# Substitutions at a nanobody–glyoxalase interface

The target is a glyoxalase from Actinomycetes: MSESDSNIVEVVARVYVEDLNAALPLYQQLSGGGDPHRFGFRDIQLAKIGSFLLIQGADEEVRSHTATIAVRDISLVEAAISEAGGALLEGPTPGPNGPRLIARHPDGNIIEYIQRSNLERS

The starting nanobody, numbered sequentially along its chain: EVQLVESGGGLVQPGRSLTLSCAASGSIDEDDGMGWYRQAPGKQRELVAAINEEGTIYADSVKGRFTISRDNAKNSIYLQMNSLRPEDTALYYCAREFDFLGSLQYWGQGTQVTVSS

A model of the two together, with the target as the first chain:
């Protein structure tokens, strides 16, 4: 019997917006009023608030991704995608925030998976 | 806009030490993951050590010999490499990766470390 019922730690919805500052208040309210974590990459502006990742300025490739999902064990994702007939578009690749991959599911959805390298806080 | 510049590589004898430095031209957000990768000729690039707000990770082959650290005041990370071996010979890269968009990465140009008698 498995020690855990689910491999999923967090599902982060990607929300593509034209104006991050204009969009934020709704998502902040929906998430219970917490402060967003804002960051940028070149022309891309981002804000994470709760389970939402707001993205301004995403190019076509980034916009094609449906979600980012944090998991406990990325090898289970790799095996499941392969068994179901999906494809790995990128990775698995080790990284500073943990191993990661991008997969196309058999239904056509493209999802980025990231393994939490340390589930403990401290 | 953000640039990463590695330094500290060189030719050293087995058993010696080196410290690699990576300076960022812009501010480093504490939530960004940063790390050191290496690539030897004919091999794939591999993660050596990484650091973020939650802690550090090391490749098994360097655990106990290498130490990564971060100095936010200097916008820098470091890799202290002790007890160097010939198999540590590689081009060492600094990289910065965002937590939720891992495909968006900054990379340095690399600094060569050669361990040879």
């Amino acid at each position: 019997m498995s020690e855990s019922d689910s491999n999923i730690v967090e599902v982060v919805a990607r929300v593509y917006v034209e104006d991050l500052n204009a969009a934020l208040p709704l998502y902040q309210q929906l998430s219970g009023g917490g402060d967003p974590h804002r960051f940028g990459f070149r022309d891309i502006q981002l804000a994470k608030i709760g389970s939402f990742l707001l993205i301004q300025g995403a190019d076509e490739e980034v916009r094609s991704h449906t979600a980012t999902i944090a998991v406990r064990d990325i090898s289970l994702v790799e095996a499941a995608i392969s068994e179901a007939g999906g494809a790995l578009l990128e990775g698995p690749t080790p990284g500073p925030n943990g191993p990661r991959l991008i997969a196309r599911h058999p239904d056509g959805n493209i999802i980025e998976y990231i393994q939490r390298s340390n589930l403990e806080r401290s | 806009e953000v640039q990463l510049v590695e330094s500290g590589g060189g030719l050293v004898q087995p058993g010696r030490s080196l410290t690699l430095s990576c300076a960022a031209s812009g501010s480093i957000d504490e939530d960004d993951g940063m790390g050191w990768y290496r690539q030897a000729p004919g091999k794939q690039r591999e993660l050596v050590a990484a650091i973020n707000e939650e802690g550090t990770i090391y490749a098994d082959s360097v655990k106990g010999r290498f130490t990564i650290s971060r100095d936010n005041a200097k916008n820098s990370i470091y890799l202290q490499m002790n007890s160097l071996r010939p198999e540590d010979t590689a081009l060492y890269y600094c990289a910065r990766e965002f937590d939720f968009l891992g495909s968006l990465q900054y990379w340095g140009q690399g600094t060569q470390v050669t361990v040879s008698s």

All structures and binding outcomes here come from computation, not measurement.

## Binder CDR2 and CDR3

Q: What does A50→M do to binding strength?

A: Predicted binding weakens, so the starting design remains the baseline, the best so far, on which each variant is built. Binder A50 rests against target P96, while methionine leaves no reliable pose. The longer side chain probably lacks room.

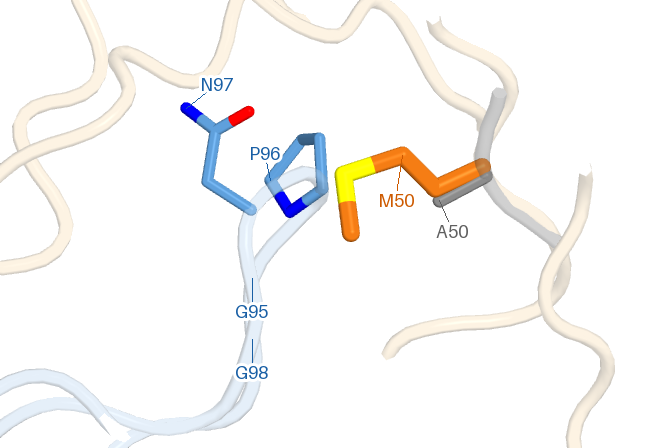
A50→M laid onto the baseline pose, with the old side chain gray, the new one orange and target G95, P96, N97 and G98 blue. The close-ups each come from a single predicted structure, whose polar contacts are dashed; the description keeps to bonds found in a majority of the models.

Q: Would G102→P hurt how the binder sticks?

A: No, it is predicted to help, and this variant becomes the baseline. Glycine's backbone hydrogen-bonds to target R100 and E112; proline packs against both and reaches target I114. Its ring plausibly adds nonpolar contact while stiffening CDR3.

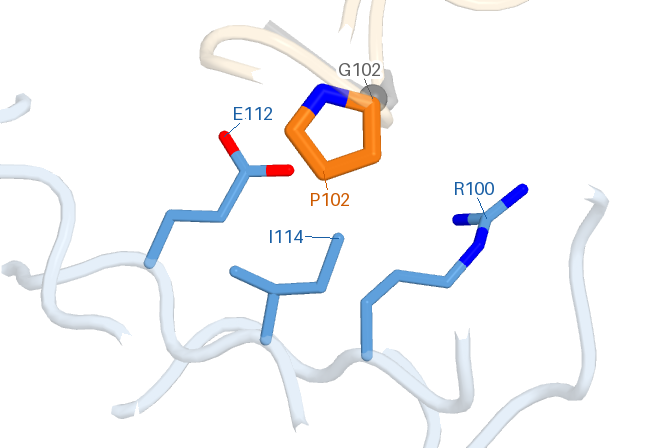
G102→P with target R100, E112 and I114.

Q: Should we worry about A50→V?

A: Yes, binding is predicted to worsen, and alanine stays. Its contact with target P96 again gives way to an uncertain pose, suggesting that even a small branched side chain crowds this spot.

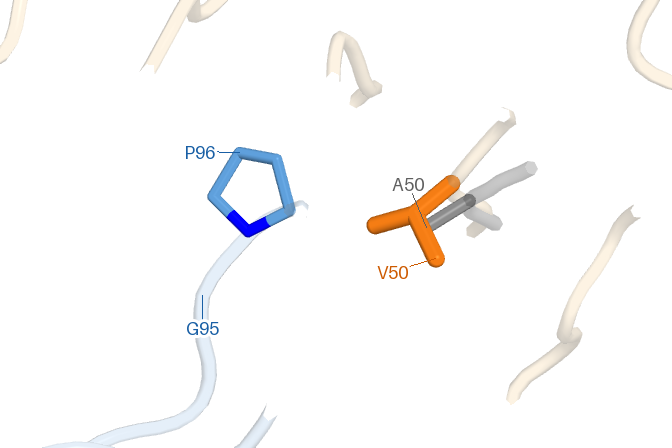
A50→V with target G95 and P96.

Q: With N52→Y, would the binder hold on more firmly?

A: No, far less firmly in the prediction, so asparagine stays. Binder N52 lies against target L119 in the baseline, but the variant cannot be placed with confidence. An aromatic ring may be too bulky here.

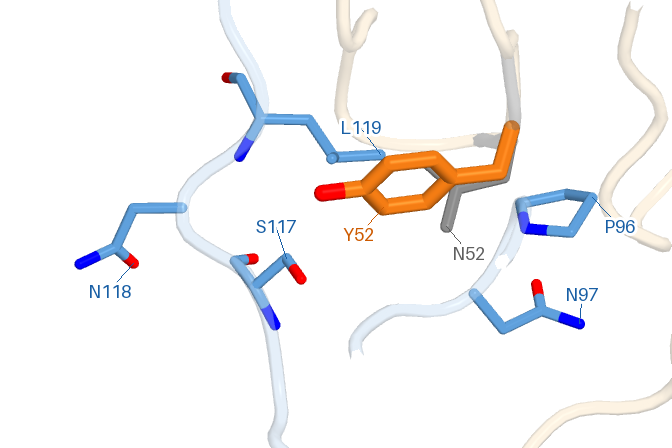
N52→Y laid onto the baseline pose, with target P96, N97, S117, N118 and L119.

Q: Would one expect the D99→Q variant to bind less well than the baseline?

A: No, better binding is expected, and it becomes the baseline. Glutamine keeps aspartate's contact with target N97 but gives up its salt bridge to target R116. Binder D32 and Y37 gain packing against target F39 and P96, respectively, and binder E54 hydrogen-bonds to the backbone of target S117.

Meanwhile, binder E97 loses its salt bridge to target R100, and binder F98 and L101 leave target F41 and L53. The benefit may come from how the whole interface resettles.

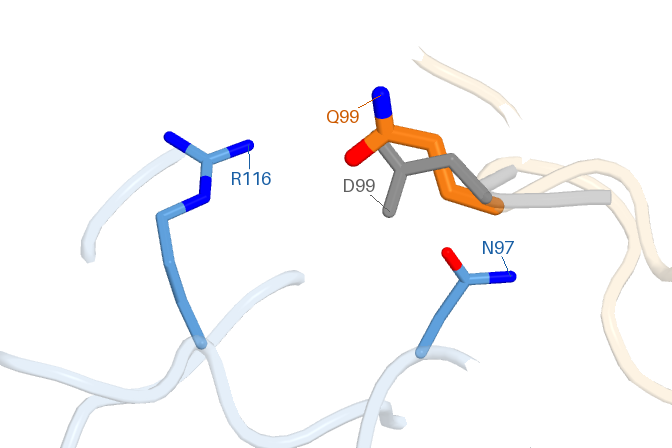
D99→Q with target N97 and R116.

## Binder CDR1 and CDR3

Q: How does D29→S affect binding strength?

A: Predicted strength is about the same, and the baseline stands. Serine preserves the hydrogen bond to target H37 without aspartate's packing, and binder D32 leaves target F39. A small polar group seems sufficient here.

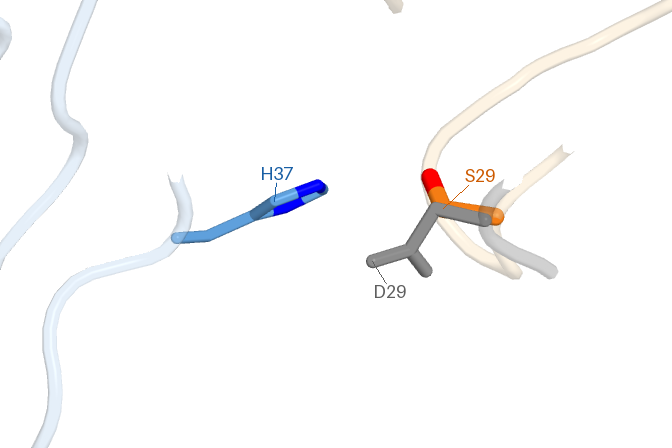
D29→S with target H37.

Q: Would S103→W loosen the binder's grip?

A: Yes, it is predicted to hurt, so serine stays. Serine hydrogen-bonds to target E112 through both backbone and side chain, whereas tryptophan only packs against target I102 and E112. Binder E97 regains its salt bridge, but binder D31 loses target H37, and binder D32 and R96 lose target F39. Bulk appears a poor substitute for hydrogen bonds to a carboxylate.

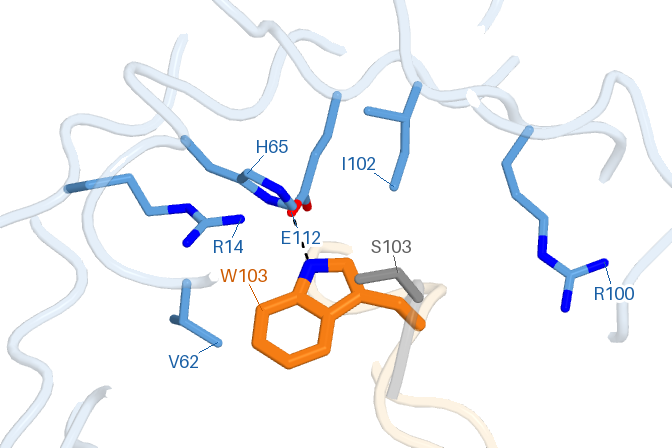
S103→W with nearby target residues, including I102 and E112.

Q: Is pairing F98→L with L104→Y cause for concern?

A: No, predicted binding hardly changes, and neither is kept. Binder F98 contacts target H37, F39, L46 and L53; leucine contacts target F39, F41 and L46, with a backbone hydrogen bond to target N97. Tyrosine at 104 keeps target F41, adds I44 and V62, and hydrogen-bonds to target D59.

Other contacts shift both ways: binder L101 gains target R14 and V62, for example, while binder D32 and R96 lose target F39. The effects of the two substitutions cannot be separated.

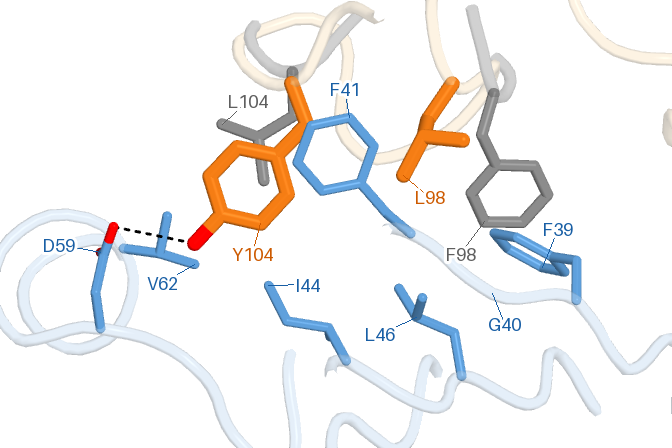
F98→L and L104→Y with target F39, G40, F41, I44, L46, D59 and V62.

Q: Would D29→R together with G35→Y give a firmer hold?

A: No, a far weaker one is predicted, and both are dropped. In the baseline, binder D29 packs against and hydrogen-bonds to target H37, while binder G35 grazes target P96. The variant has no dependable pose. Charge reversal, crowding at 35, or both could be responsible.

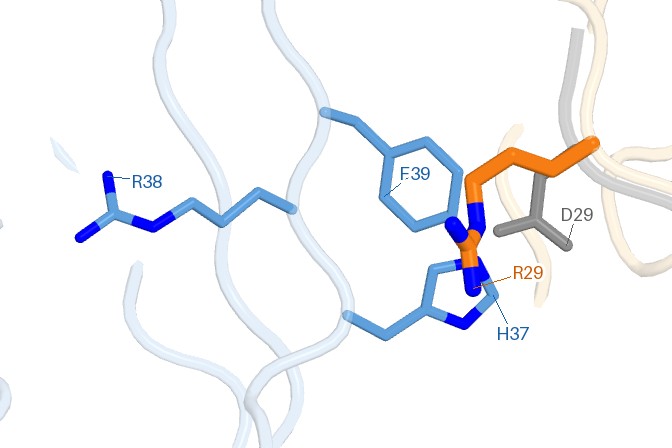
D29→R with target H37, R38 and F39.

Q: Should we anticipate weaker binding from F98→R?

A: Yes, much weaker binding is anticipated, and the baseline is unchanged. Of phenylalanine's target partners H37, F39, L46 and L53, arginine retains only F39. Binder D31, D32 and R96 also lose packing on target H37 or F39. A positive charge probably suits this largely nonpolar patch poorly.

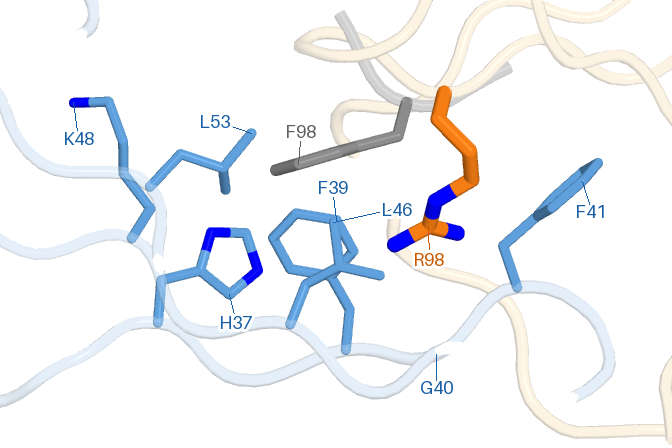
F98→R with nearby target residues, including H37, F39, L46 and L53.

## Across the binder's loops

Q: What is the impact of A50→F?

A: Predicted binding strength falls sharply, and alanine stays. Where its methyl group meets target P96, phenylalanine yields no trustworthy pose. Together with methionine and valine, this points to a tight size limit.

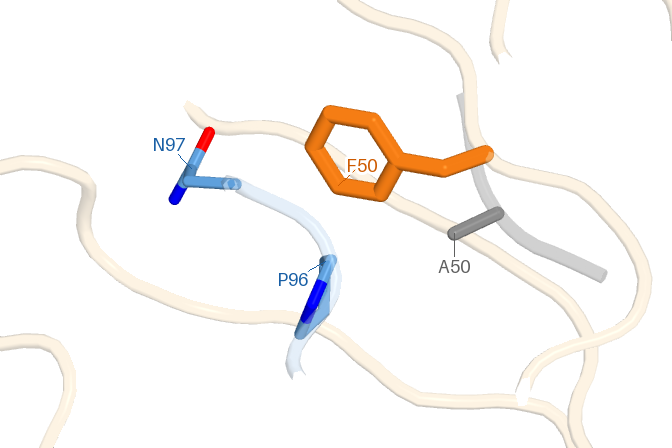
A50→F with target P96 and N97.

Q: Would D32→T with F100→D hurt binding?

A: No, the prediction shows no real effect, and neither is carried forward. Binder D32 packs against target F39, whereas threonine only brushes target F39 and N97. Aspartate at 100 keeps phenylalanine's contacts with target V12 and K48 and its backbone hydrogen bond to target T68. It adds a salt bridge to K48 but sits near the like charge of target E10. Binder E97 also recovers its salt bridge. Gains and costs may cancel.

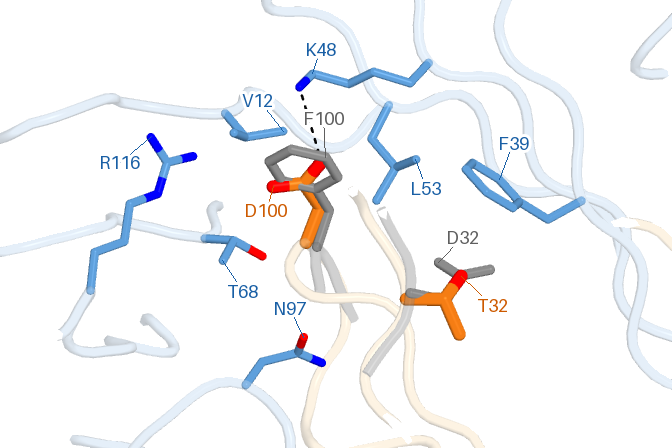
F100→D and D32→T with nearby target residues, including V12, F39, K48 and T68.

Q: Need we worry about G55→S?

A: No, it seems to leave predicted binding alone, and glycine stays. Glycine only skims target N118, and serine finds no lasting partner. Binder E54 shifts from target S117 to N118, and binder Y106 loses a hydrogen bond to the backbone of target G40. Position 55 appears peripheral.

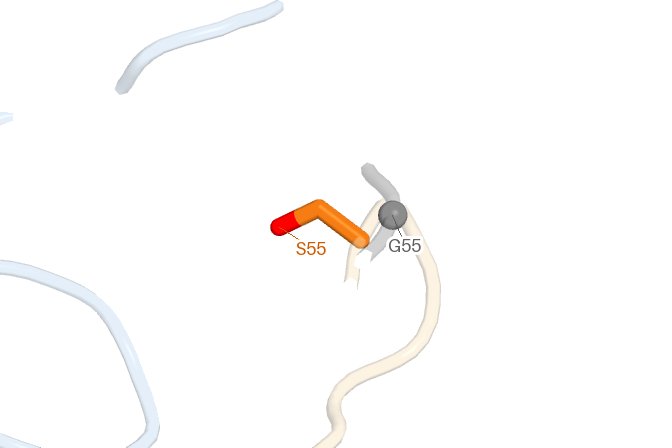
G55→S, with no target residue close enough to be drawn.

## Along binder CDR3

Q: With S103→P, would the binder hold the target more tightly?

A: No, far less tightly according to the prediction, so serine stays. Its hydrogen bonds to target E112 give way to an unresolved pose. Proline has neither a hydroxyl nor a backbone NH to donate, and it may also distort the loop.

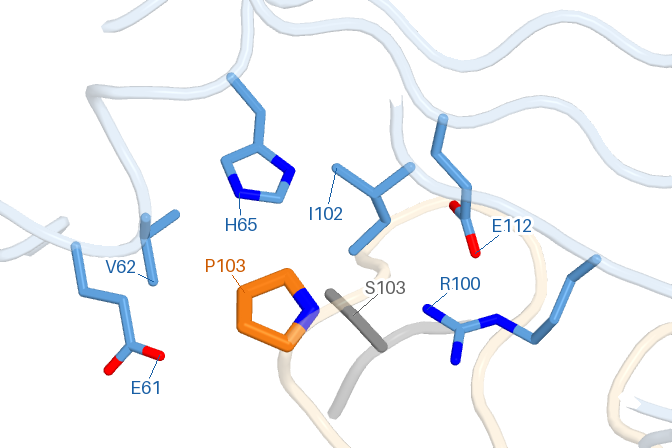
S103→P with nearby target residues, including R100, I102 and E112.

Q: Would one expect F98→P with F100→Y to bind less well than the baseline?

A: No, far better binding is expected, and both enter the baseline. Proline at 98 touches target F41 in place of H37, F39, L46 and L53. Tyrosine at 100 trades target V12 for F39 and L53, keeping target K48 and the backbone bond to target T68.

Binder R96 gains target F41, binder L101 regains target L53, and binder E97 again bridges to target R100, while binder D29, D32 and E54 lose some packing. Proline may shape the loop so that tyrosine covers the vacated surface, but neither substitution is tested alone.

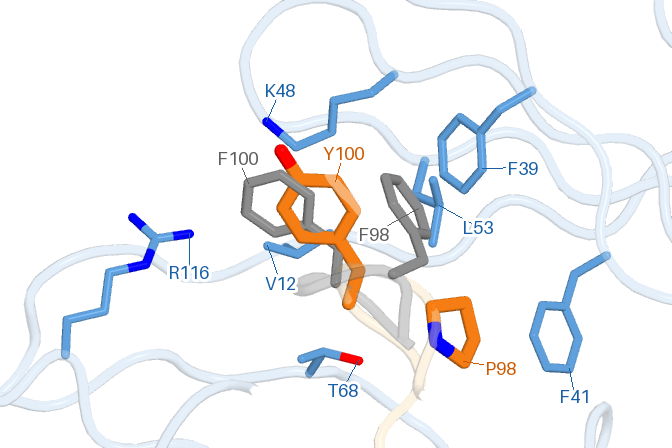
F100→Y and F98→P with nearby target residues, including F39, F41, K48, L53 and T68.

Q: How does Q99→W change binding strength?

A: Predicted strength drops greatly, and glutamine stays. Glutamine now lightly touches target H37, F39 and N97; tryptophan spreads over target E10, V12, A70, N97, I114 and R116. Binder E53 gains a salt bridge to target R116. However, binder Y37 loses its hydrogen bond to target P94, and binder R96 and E97 lose packing on target F41 and N97. Accommodating the ring seems to displace more useful contacts.

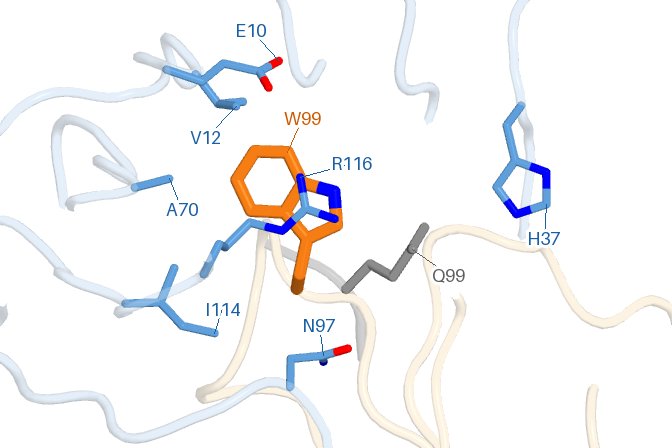
Q99→W with target E10, V12, H37, A70, N97, I114 and R116.

Q: Would L104→F hurt how the binder sticks?

A: Yes, it is predicted to hurt badly, so leucine stays. Both side chains contact target F41 and V62. Binder D29 gains packing on target H37, while binder R96 and E97 lose theirs on target F41 and N97. These changes do not explain so large a drop, particularly as tyrosine at 104 is tolerated alongside F98→L on an earlier baseline.

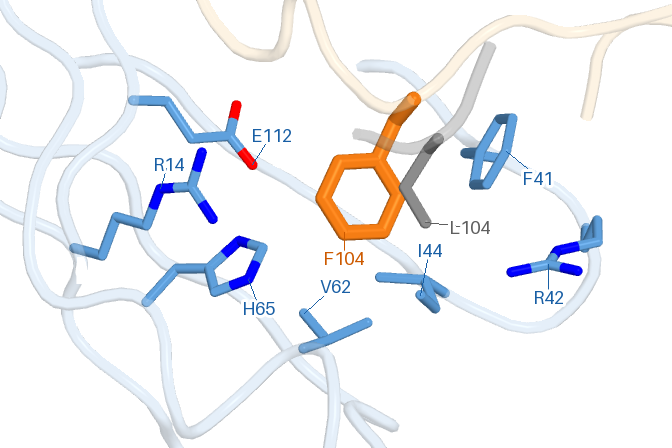
L104→F with nearby target residues, including F41, I44 and V62.

Q: Should L101→Q with Q105→M worry us?

A: Yes, binding is predicted to worsen, and neither is kept. Leucine at 101 lies against target L46 and L53; glutamine keeps L53 and exchanges L46 for packing and a hydrogen bond with target T68. At 105, glancing contacts with target G95, P96 and R100 become packing on P96.

Among other shifts, binder R96 and P98 both leave target F41. A polar group among leucines may be costly, though either substitution could be responsible.

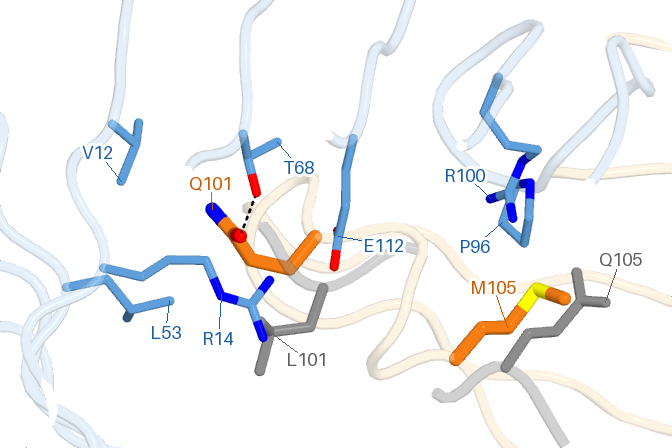
L101→Q and Q105→M with nearby target residues, including L53, T68 and P96.

## The whole interface

The best design carries F98→P, D99→Q, F100→Y and G102→P. It has a confidently modelled interface and is predicted to bind far better than the start.

Its sequence: EVQLVESGGGLVQPGRSLTLSCAASGSIDEDDGMGWYRQAPGKQRELVAAINEEGTIYADSVKGRFTISRDNAKNSIYLQMNSLRPEDTALYYCAREPQYLPSLQYWGQGTQVTVSS

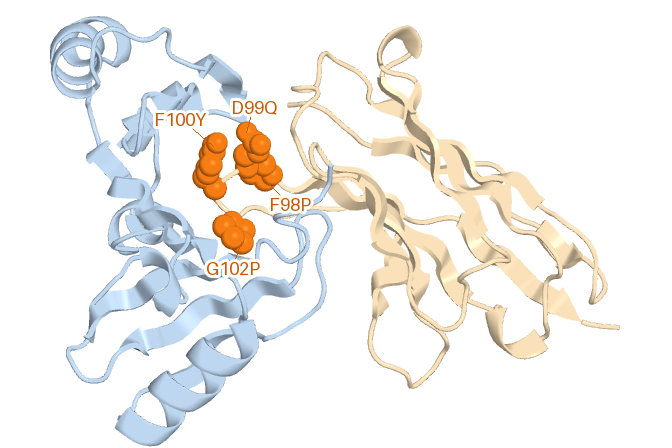
The final complex, with the target pale blue, the binder pale orange and side chains that differ from the start as orange spheres.

The predictions favor a CDR3 that covers the target's nonpolar surface at F39, F41, L46, L53 and V62, using binder P98 and Y100 as a pair, with leucines at 101 and 104. They also favor a neutral glutamine at 99, proline at 102 against target R100 and E112, and a small hydrogen-bond donor at 103 for E112. Binder Y37, L47, A50, N52 and E97 hold the target loop from P94 to N97, with the acidic E97 also pairing with target R100.

The predictions disfavor side chains larger than alanine at binder position 50, large rings at 52, 99 and 103, arginine at 98, proline at 103 and phenylalanine at 104. Serine is tolerated at 29 and 55. Against this target, added contacts do not by themselves improve predicted binding, so each substitution is best judged by what the rest of the interface keeps.